Side chains at the interface of a minibinder and a DeoR-like sensor domain

The target is a bacterial protein containing the C-terminal sensor domain of a DeoR-like transcriptional repressor. Its binding site spans the start of the chain, neighboring helices and their adjoining loops, mixing aromatic and charged side chains.

Target sequence: MPEWYRISRSAAGLVRPGQVVILDGGTTAVQVARHLAPDLRATIVTHSPAIAVELVAHPLVEVVVLGGRLFKHSVVSVGAAVIEAAGQVRADTFFMGVTGIHPEAGLSTGDLEEAHVKRALSRRAAETFVLASSEKLHAASAYVIAPLSEVSGLIVEAKVPEELAAPFERAGLTVLRA

Starting binder sequence: SEEYRRQTEALLADVQNYLAGMMAEFNAVLAKITSPDDRREFQEFMRAQEANFQAVIDEAKRKLAQ

Structure prediction before any mutation:
Amino acid sequence: MPEWYRISRSAAGLVRPGQVVILDGGTTAVQVARHLAPDLRATIVTHSPAIAVELVAHPLVEVVVLGGRLFKHSVVSVGAAVIEAAGQVRADTFFMGVTGIHPEAGLSTGDLEEAHVKRALSRRAAETFVLASSEKLHAASAYVIAPLSEVSGLIVEAKVPEELAAPFERAGLTVLRA
Amino acid sequence: SEEYRRQTEALLADVQNYLAGMMAEFNAVLAKITSPDDRREFQEFMRAQEANFQAVIDEAKRKLAQ
Repeated sequence: MPEWYRISRSAAGLVRPGQVVILDGGTTAVQVARHLAPDLRATIVTHSPAIAVELVAHPLVEVVVLGGRLFKHSVVSVGAAVIEAAGQVRADTFFMGVTGIHPEAGLSTGDLEEAHVKRALSRRAAETFVLASSEKLHAASAYVIAPLSEVSGLIVEAKVPEELAAPFERAGLTVLRA
Repeated sequence: SEEYRRQTEALLADVQNYLAGMMAEFNAVLAKITSPDDRREFQEFMRAQEANFQAVIDEAKRKLAQ
């Protein structure tokens, strides 16, 4: 089974009826959208056109698309317009993608504009869960999104060794093993 | 209107192409799954996705026939 399948299924299972949930862009977040139960009534907020297209097929989910300048590499909107639109949203949960999550360096990504948007979106949600395949753990890239204190938990593969997960638990994150 | 019908027909073709591409991607993933239980689970996921998109396609076709 691909890593993204179990992580994305686990994340989709956290969405409860009536909630407002922000989905980040990226391939794992697209799979989260694909795992949403067909009888789920919820609102998905996203700045990714790829998520919006995926959810066209979902019969009961409402979709709010945050527009702006398209960053083609990740298929997400970036810039001041996205951040302004995010200010009008209060969500229960944000599912965030990262390039790295590190016990000391925090959350990071490879693009400055994406880092700003991810940080802004996390501040609009009561809880933020990071979706990370094993190669993202104990890694850092050029642009800081936020310290670990700004997020609630981490969803990883079940096979991740305890030694790699324990520092995040000690930092106060809930570690969910898919 | 004629413009509305053309836009709906173009959207229908786009959704059909998207579904075909997604199913091709999923078949490539399925070919790499060796566990019998995991294969069954993934096949059920694939069928659910196909059914969701087919329902959208079928509804669009019904509207165009009216």

The binder has 66 residues and meets the site with two helices and the loop between them. Every structure and outcome described here comes from computation rather than measurement. Each mutant is made from, and compared with, the best design so far.

1. Does the N52R mutant outperform the starting design in binding the target? Yes, by a wide predicted margin. In binder helix 2, Asn52 rests against target Ala57, whereas arginine lies against target His58 and hydrogen-bonds to the backbone of target Arg34. Its length probably brings hydrogen-bond donors within reach of that backbone. N52R is carried forward.

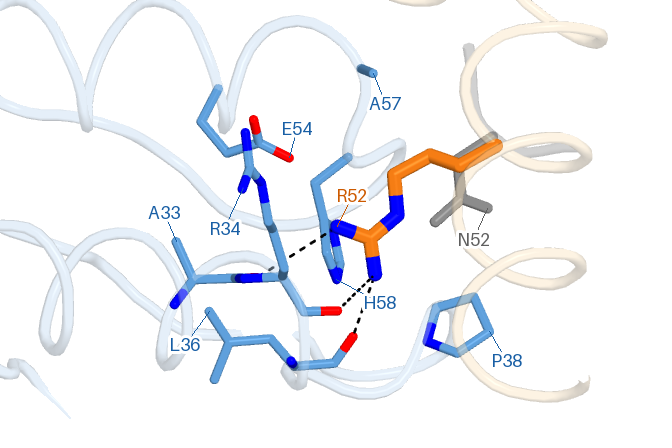
N52R is shown with the old side chain in gray, the new one in orange and target residues, including Arg34, Ala57 and His58, in blue. The close-ups each come from a single predicted structure, whose polar contacts are dashed; the text counts only contacts that most of the models share.

2. Consider V29T: does it raise, lower or preserve binding? It roughly preserves predicted binding. Val29, in binder helix 1, touches target Pro2 and Trp4, while the similarly shaped but more polar threonine touches only Pro2. This position's contact with Trp4 seems dispensable, but without a gain, valine stays.

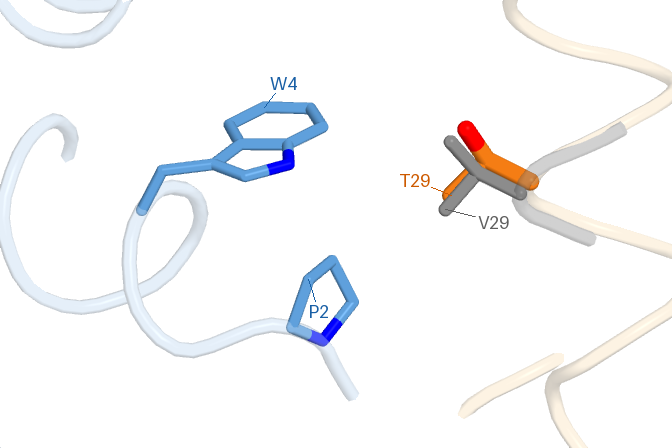
V29T is shown beside target Pro2 and Trp4.

3. Does I33W do anything to binding? Yes, it is predicted to weaken it greatly. Ile33, in the binder's loop, sits against target Met1. The mutant cannot be placed reliably on the target, so its contacts are unknown, though tryptophan may be too bulky here. Isoleucine stays.

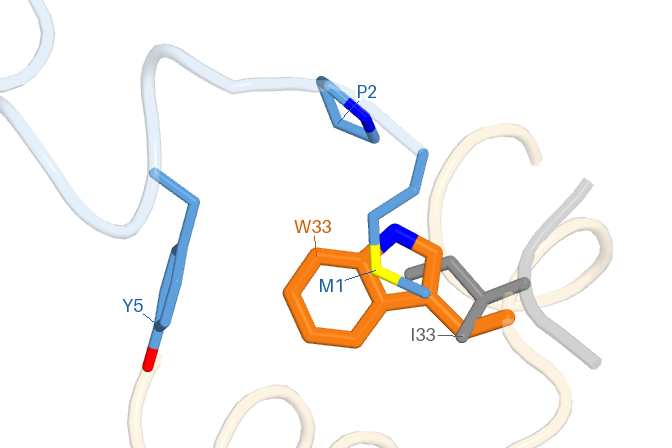
I33W is shown with target Met1, Pro2 and Tyr5.

4. Does D38M strengthen or weaken the complex? It weakens the modelled complex severely. Asp38, in binder helix 2, touches target Met1 and forms a salt bridge with target Arg6. No dependable arrangement emerges for the mutant, perhaps because uncharged methionine cannot supply that pairing. Aspartate is retained.

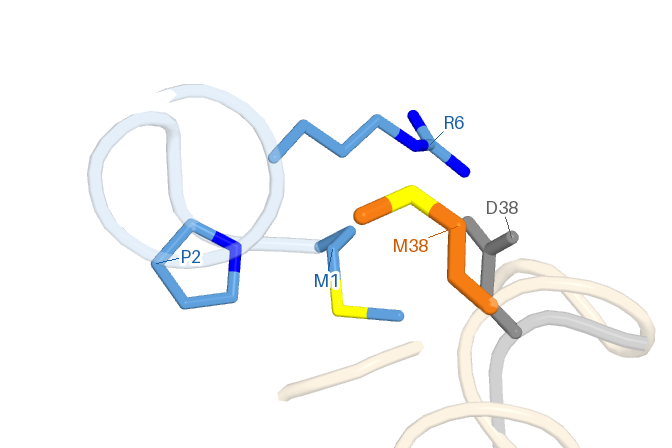
D38M is laid onto the earlier design's pose, near target Met1, Pro2 and Arg6.

5. With A28D, does the binder become more or less sticky toward the target? It is expected to be about equally sticky. Neither alanine nor aspartate at this helix 1 position makes lasting contact with the target, which probably explains why the added charge matters little. Alanine stays.

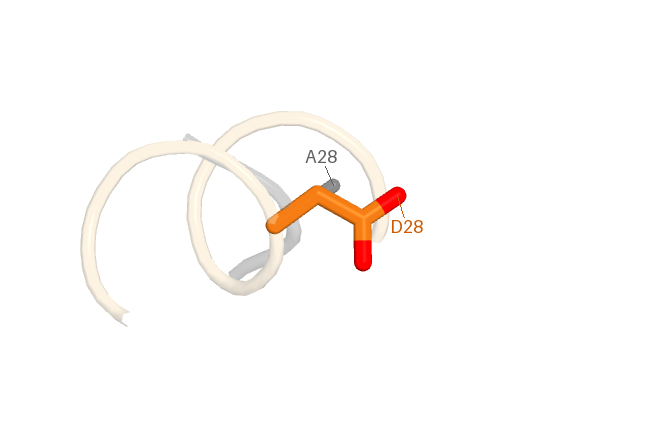
A28D is shown with no target residue close enough to draw.

6. How does the Y18W+F45L mutant bind compared with the best design so far? It is predicted to bind far more weakly. Tyr18, in binder helix 1, touches target Val53 and hydrogen-bonds to target Glu54; Phe45, in helix 2, lies against target Tyr5, Arg34 and His35. Tryptophan lacks tyrosine's hydroxyl and leucine lacks a ring, so either could hurt, but the mutant's placement is too uncertain to reveal contacts. Neither mutation is kept.

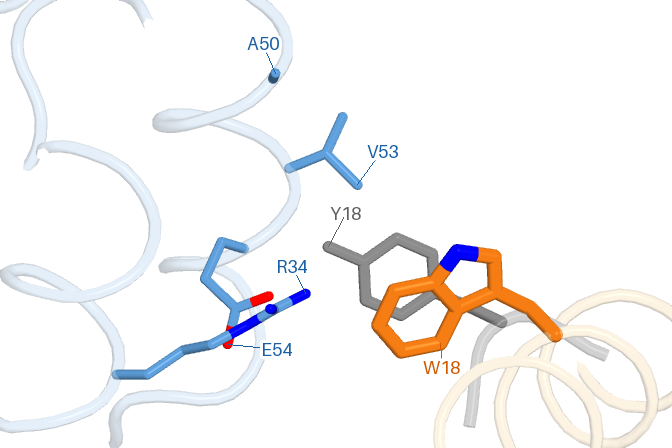
Y18W is laid onto the earlier design's pose, near target Arg34, Val53 and Glu54.

7. Does the M22D+E41R mutant outperform the best design so far? No, its predicted binding is far poorer. Met22, in binder helix 1, leans on target Arg34. Glu41, in helix 2, touches target Met1 and Tyr5, hydrogen-bonds to that tyrosine and pairs with target Arg9. The mutant has no trustworthy bound structure. Aspartate may sacrifice nonpolar packing and arginine may repel the target's arginines, but their effects cannot be separated. Both are dropped.

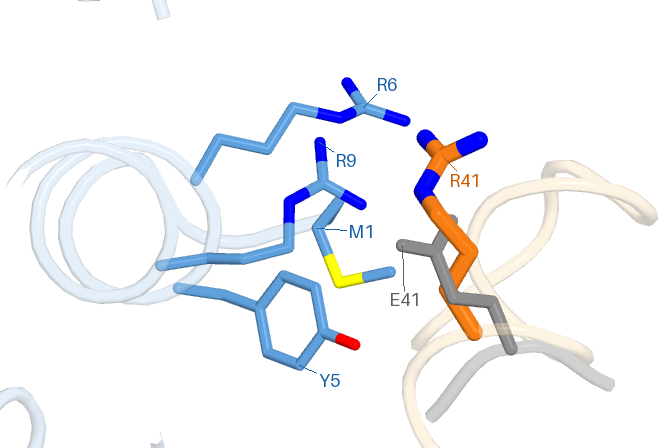
E41R is laid onto the earlier design's pose, near target Tyr5, Arg6 and Arg9.

8. Consider F53H: does it raise, lower or preserve binding? It raises predicted binding. Phe53, in binder helix 2, touches target Glu54 and Ala57. Histidine keeps the Ala57 contact and hydrogen-bonds to Glu54, suggesting that a polar ring better suits this acidic neighbor. Binder Tyr18 also settles against Glu54, and binder Glu41 gains a salt bridge with target Arg6. F53H is carried forward.

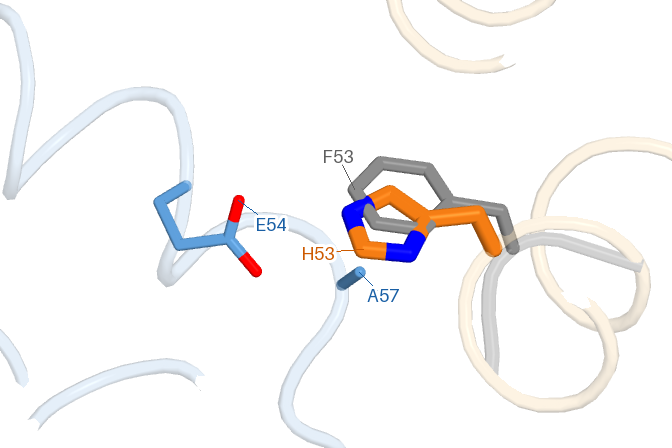
F53H is shown beside target Glu54 and Ala57.

9. Does M22E do anything to binding? Yes, it sharply weakens computed binding. Binder Met22's packing against target Arg34 gives way to a salt bridge, and binder Phe26 gains contact with target Trp4. However, binder Tyr18 loses its hydrogen bonds to target Arg34 and Glu54 and its contact with target Val53. The new charge pair apparently costs more nearby than it contributes. Methionine stays.

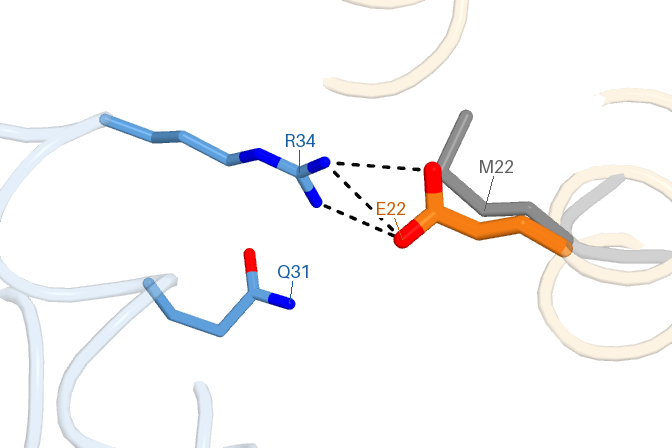
M22E is shown near target Gln31 and Arg34, with the old binder laid onto the new pose.

10. Does M22L+R52V strengthen or weaken the complex? It greatly weakens the modelled complex. Leucine, like methionine, rests against target Arg34. In the best design so far, binder Arg52 hydrogen-bonds to the backbone of target Ala33 and Leu36 and touches target Ala57 and His58; valine keeps only Ala57. Target Glu54 also loses its packing with binder Tyr18 and its hydrogen bond with binder His53. The contacts point toward R52V, though neither mutation is tested alone. Both are discarded.

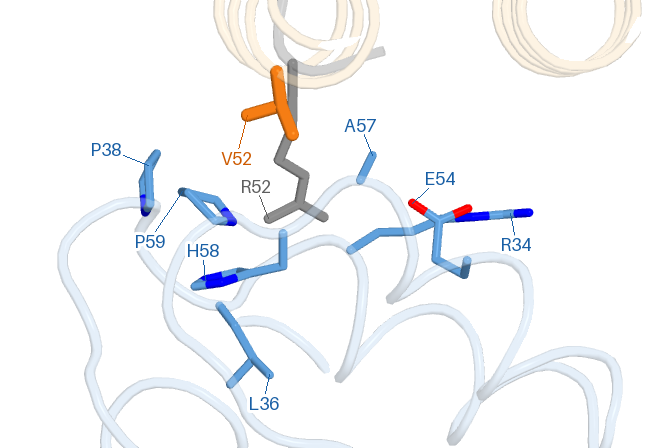
R52V is shown with target Leu36, Ala57 and His58.

11. With F45L, does the binder become more or less sticky? Much less sticky, according to the prediction. Binder Phe45 spans target Trp4, Tyr5, Arg34 and His35, while leucine reaches only Tyr5 and His35. A broad aromatic ring appears necessary to fill this patch, so F45L alone could account for the Y18W+F45L result. Phenylalanine stays.

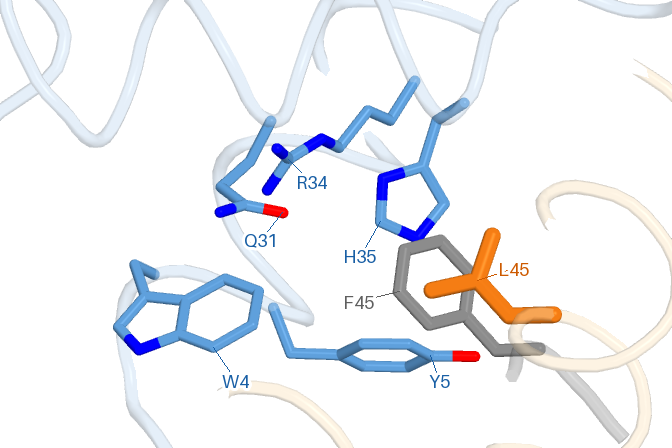
F45L is shown among target Trp4, Tyr5, Arg34 and His35.

12. How does the R52F mutant bind compared with the best design so far? It is expected to bind far more weakly. Phenylalanine keeps binder Arg52's contacts with target Ala57 and His58 and adds target Pro38 and Pro59, but loses the backbone hydrogen bonds. Together with the asparagine and valine results, this suggests that reaching the target backbone matters more here than nonpolar contact. Arginine stays.

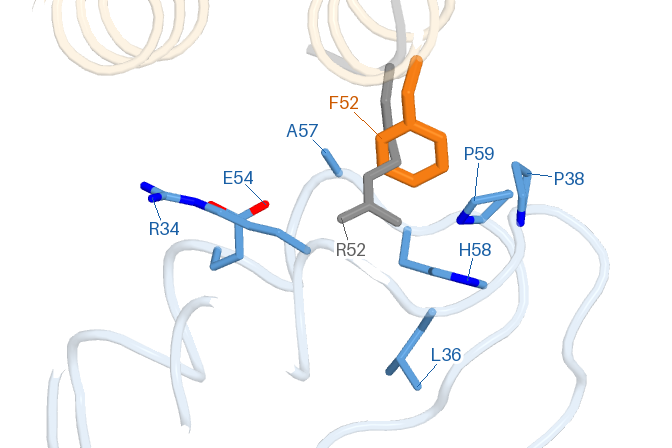
R52F is shown with target Pro38, Ala57, His58 and Pro59.

13. Does the Y18W+F26L mutant outperform the best design so far? No, its predicted binding is weaker. In binder helix 1, tryptophan keeps Tyr18's contact with target Val53 but loses the hydrogen bonds to target Arg34 and Glu54 and the packing against Glu54. Leucine only grazes Arg34, where binder Phe26 rests against it. Either loss could be responsible, and neither mutation is kept.

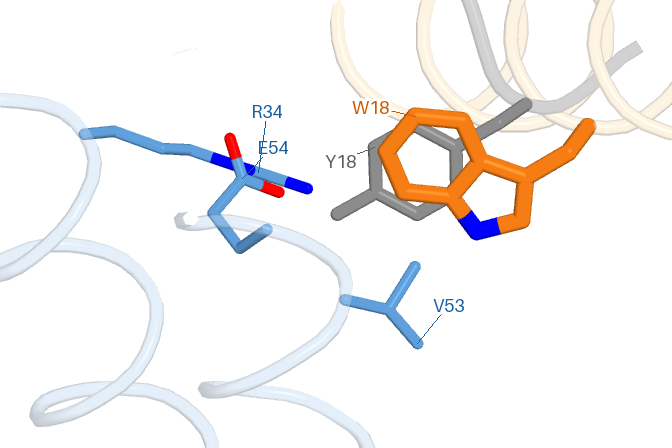
Y18W is shown beside target Arg34, Val53 and Glu54.

14. Consider Y4E+Q49N: does it raise, lower or preserve binding? It raises computed binding. Position 4, in binder helix 1, has no persistent target contact as tyrosine or glutamate. In helix 2, the shorter Asn49 touches target Arg34 and hydrogen-bonds to its backbone, just as Gln49 does, while binder Arg52 loses its bond to target Ala33. The contacts do not explain the gain, and neither mutation can be credited alone. Both are carried forward.

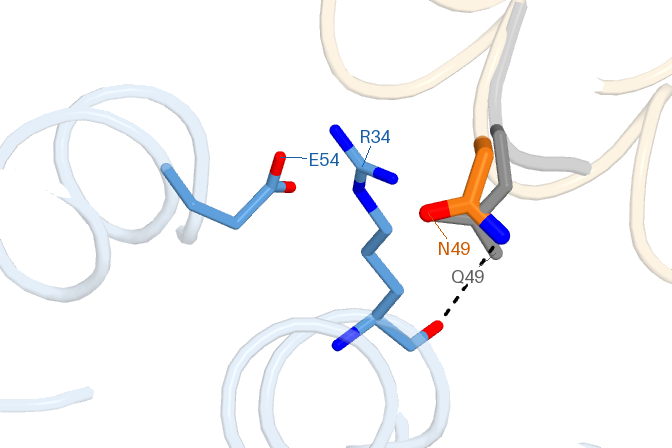
Q49N is shown with target Arg34 and Glu54.

15. Does E25D do anything to binding? Not really, it is predicted to be about neutral. Glu25, in binder helix 1, forms a salt bridge with target Arg34, whereas the shorter aspartate makes no consistent contact. Binder Arg52 regains its bond to the backbone of target Ala33, so the bridge may be either unimportant or compensated for. Glutamate stays.

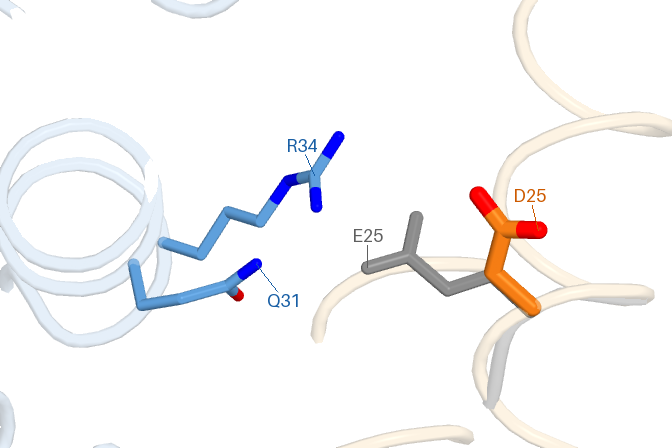
E25D is shown near target Gln31 and Arg34.

The best design overall carries Y4E+Q49N+N52R+F53H. It is predicted to bind far better than the start, with a confidently modelled interface.

Final binder sequence: SEEERRQTEALLADVQNYLAGMMAEFNAVLAKITSPDDRREFQEFMRANEARHQAVIDEAKRKLAQ

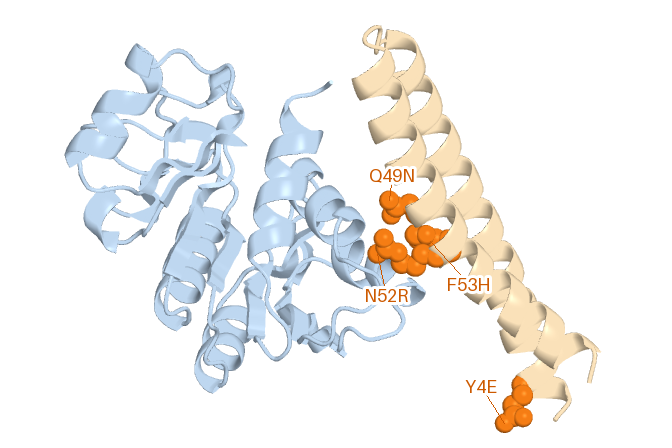
The whole final complex is shown with the target in pale blue, the binder in pale orange and the side chains that differ from the start as orange spheres.

What does this target want from a binder? Around the target's Met1, Trp4 and Tyr5, the predictions favor nonpolar cover, supplied by binder Ile33, Phe42 and Phe45, with acidic binder Asp38 and Glu41 facing target Arg6 and Arg9. Around target Arg34, the favored design packs Met22, Phe26 and Phe45 and offers a hydrogen bond from Asn49. The predictions also favor hydrogen-bonding rings, binder Tyr18 and His53, beside target Glu54, and a long donor, binder Arg52, reaching the target backbone near Leu36.

The mutations tried at binder positions 25, 28 and 29 make little predicted difference. Elsewhere in the binder, the predictions favor avoiding a bulky ring at 33, loss of the acid at 38, an acid at 22, a smaller aliphatic side chain at 45 and a nonpolar one at 52.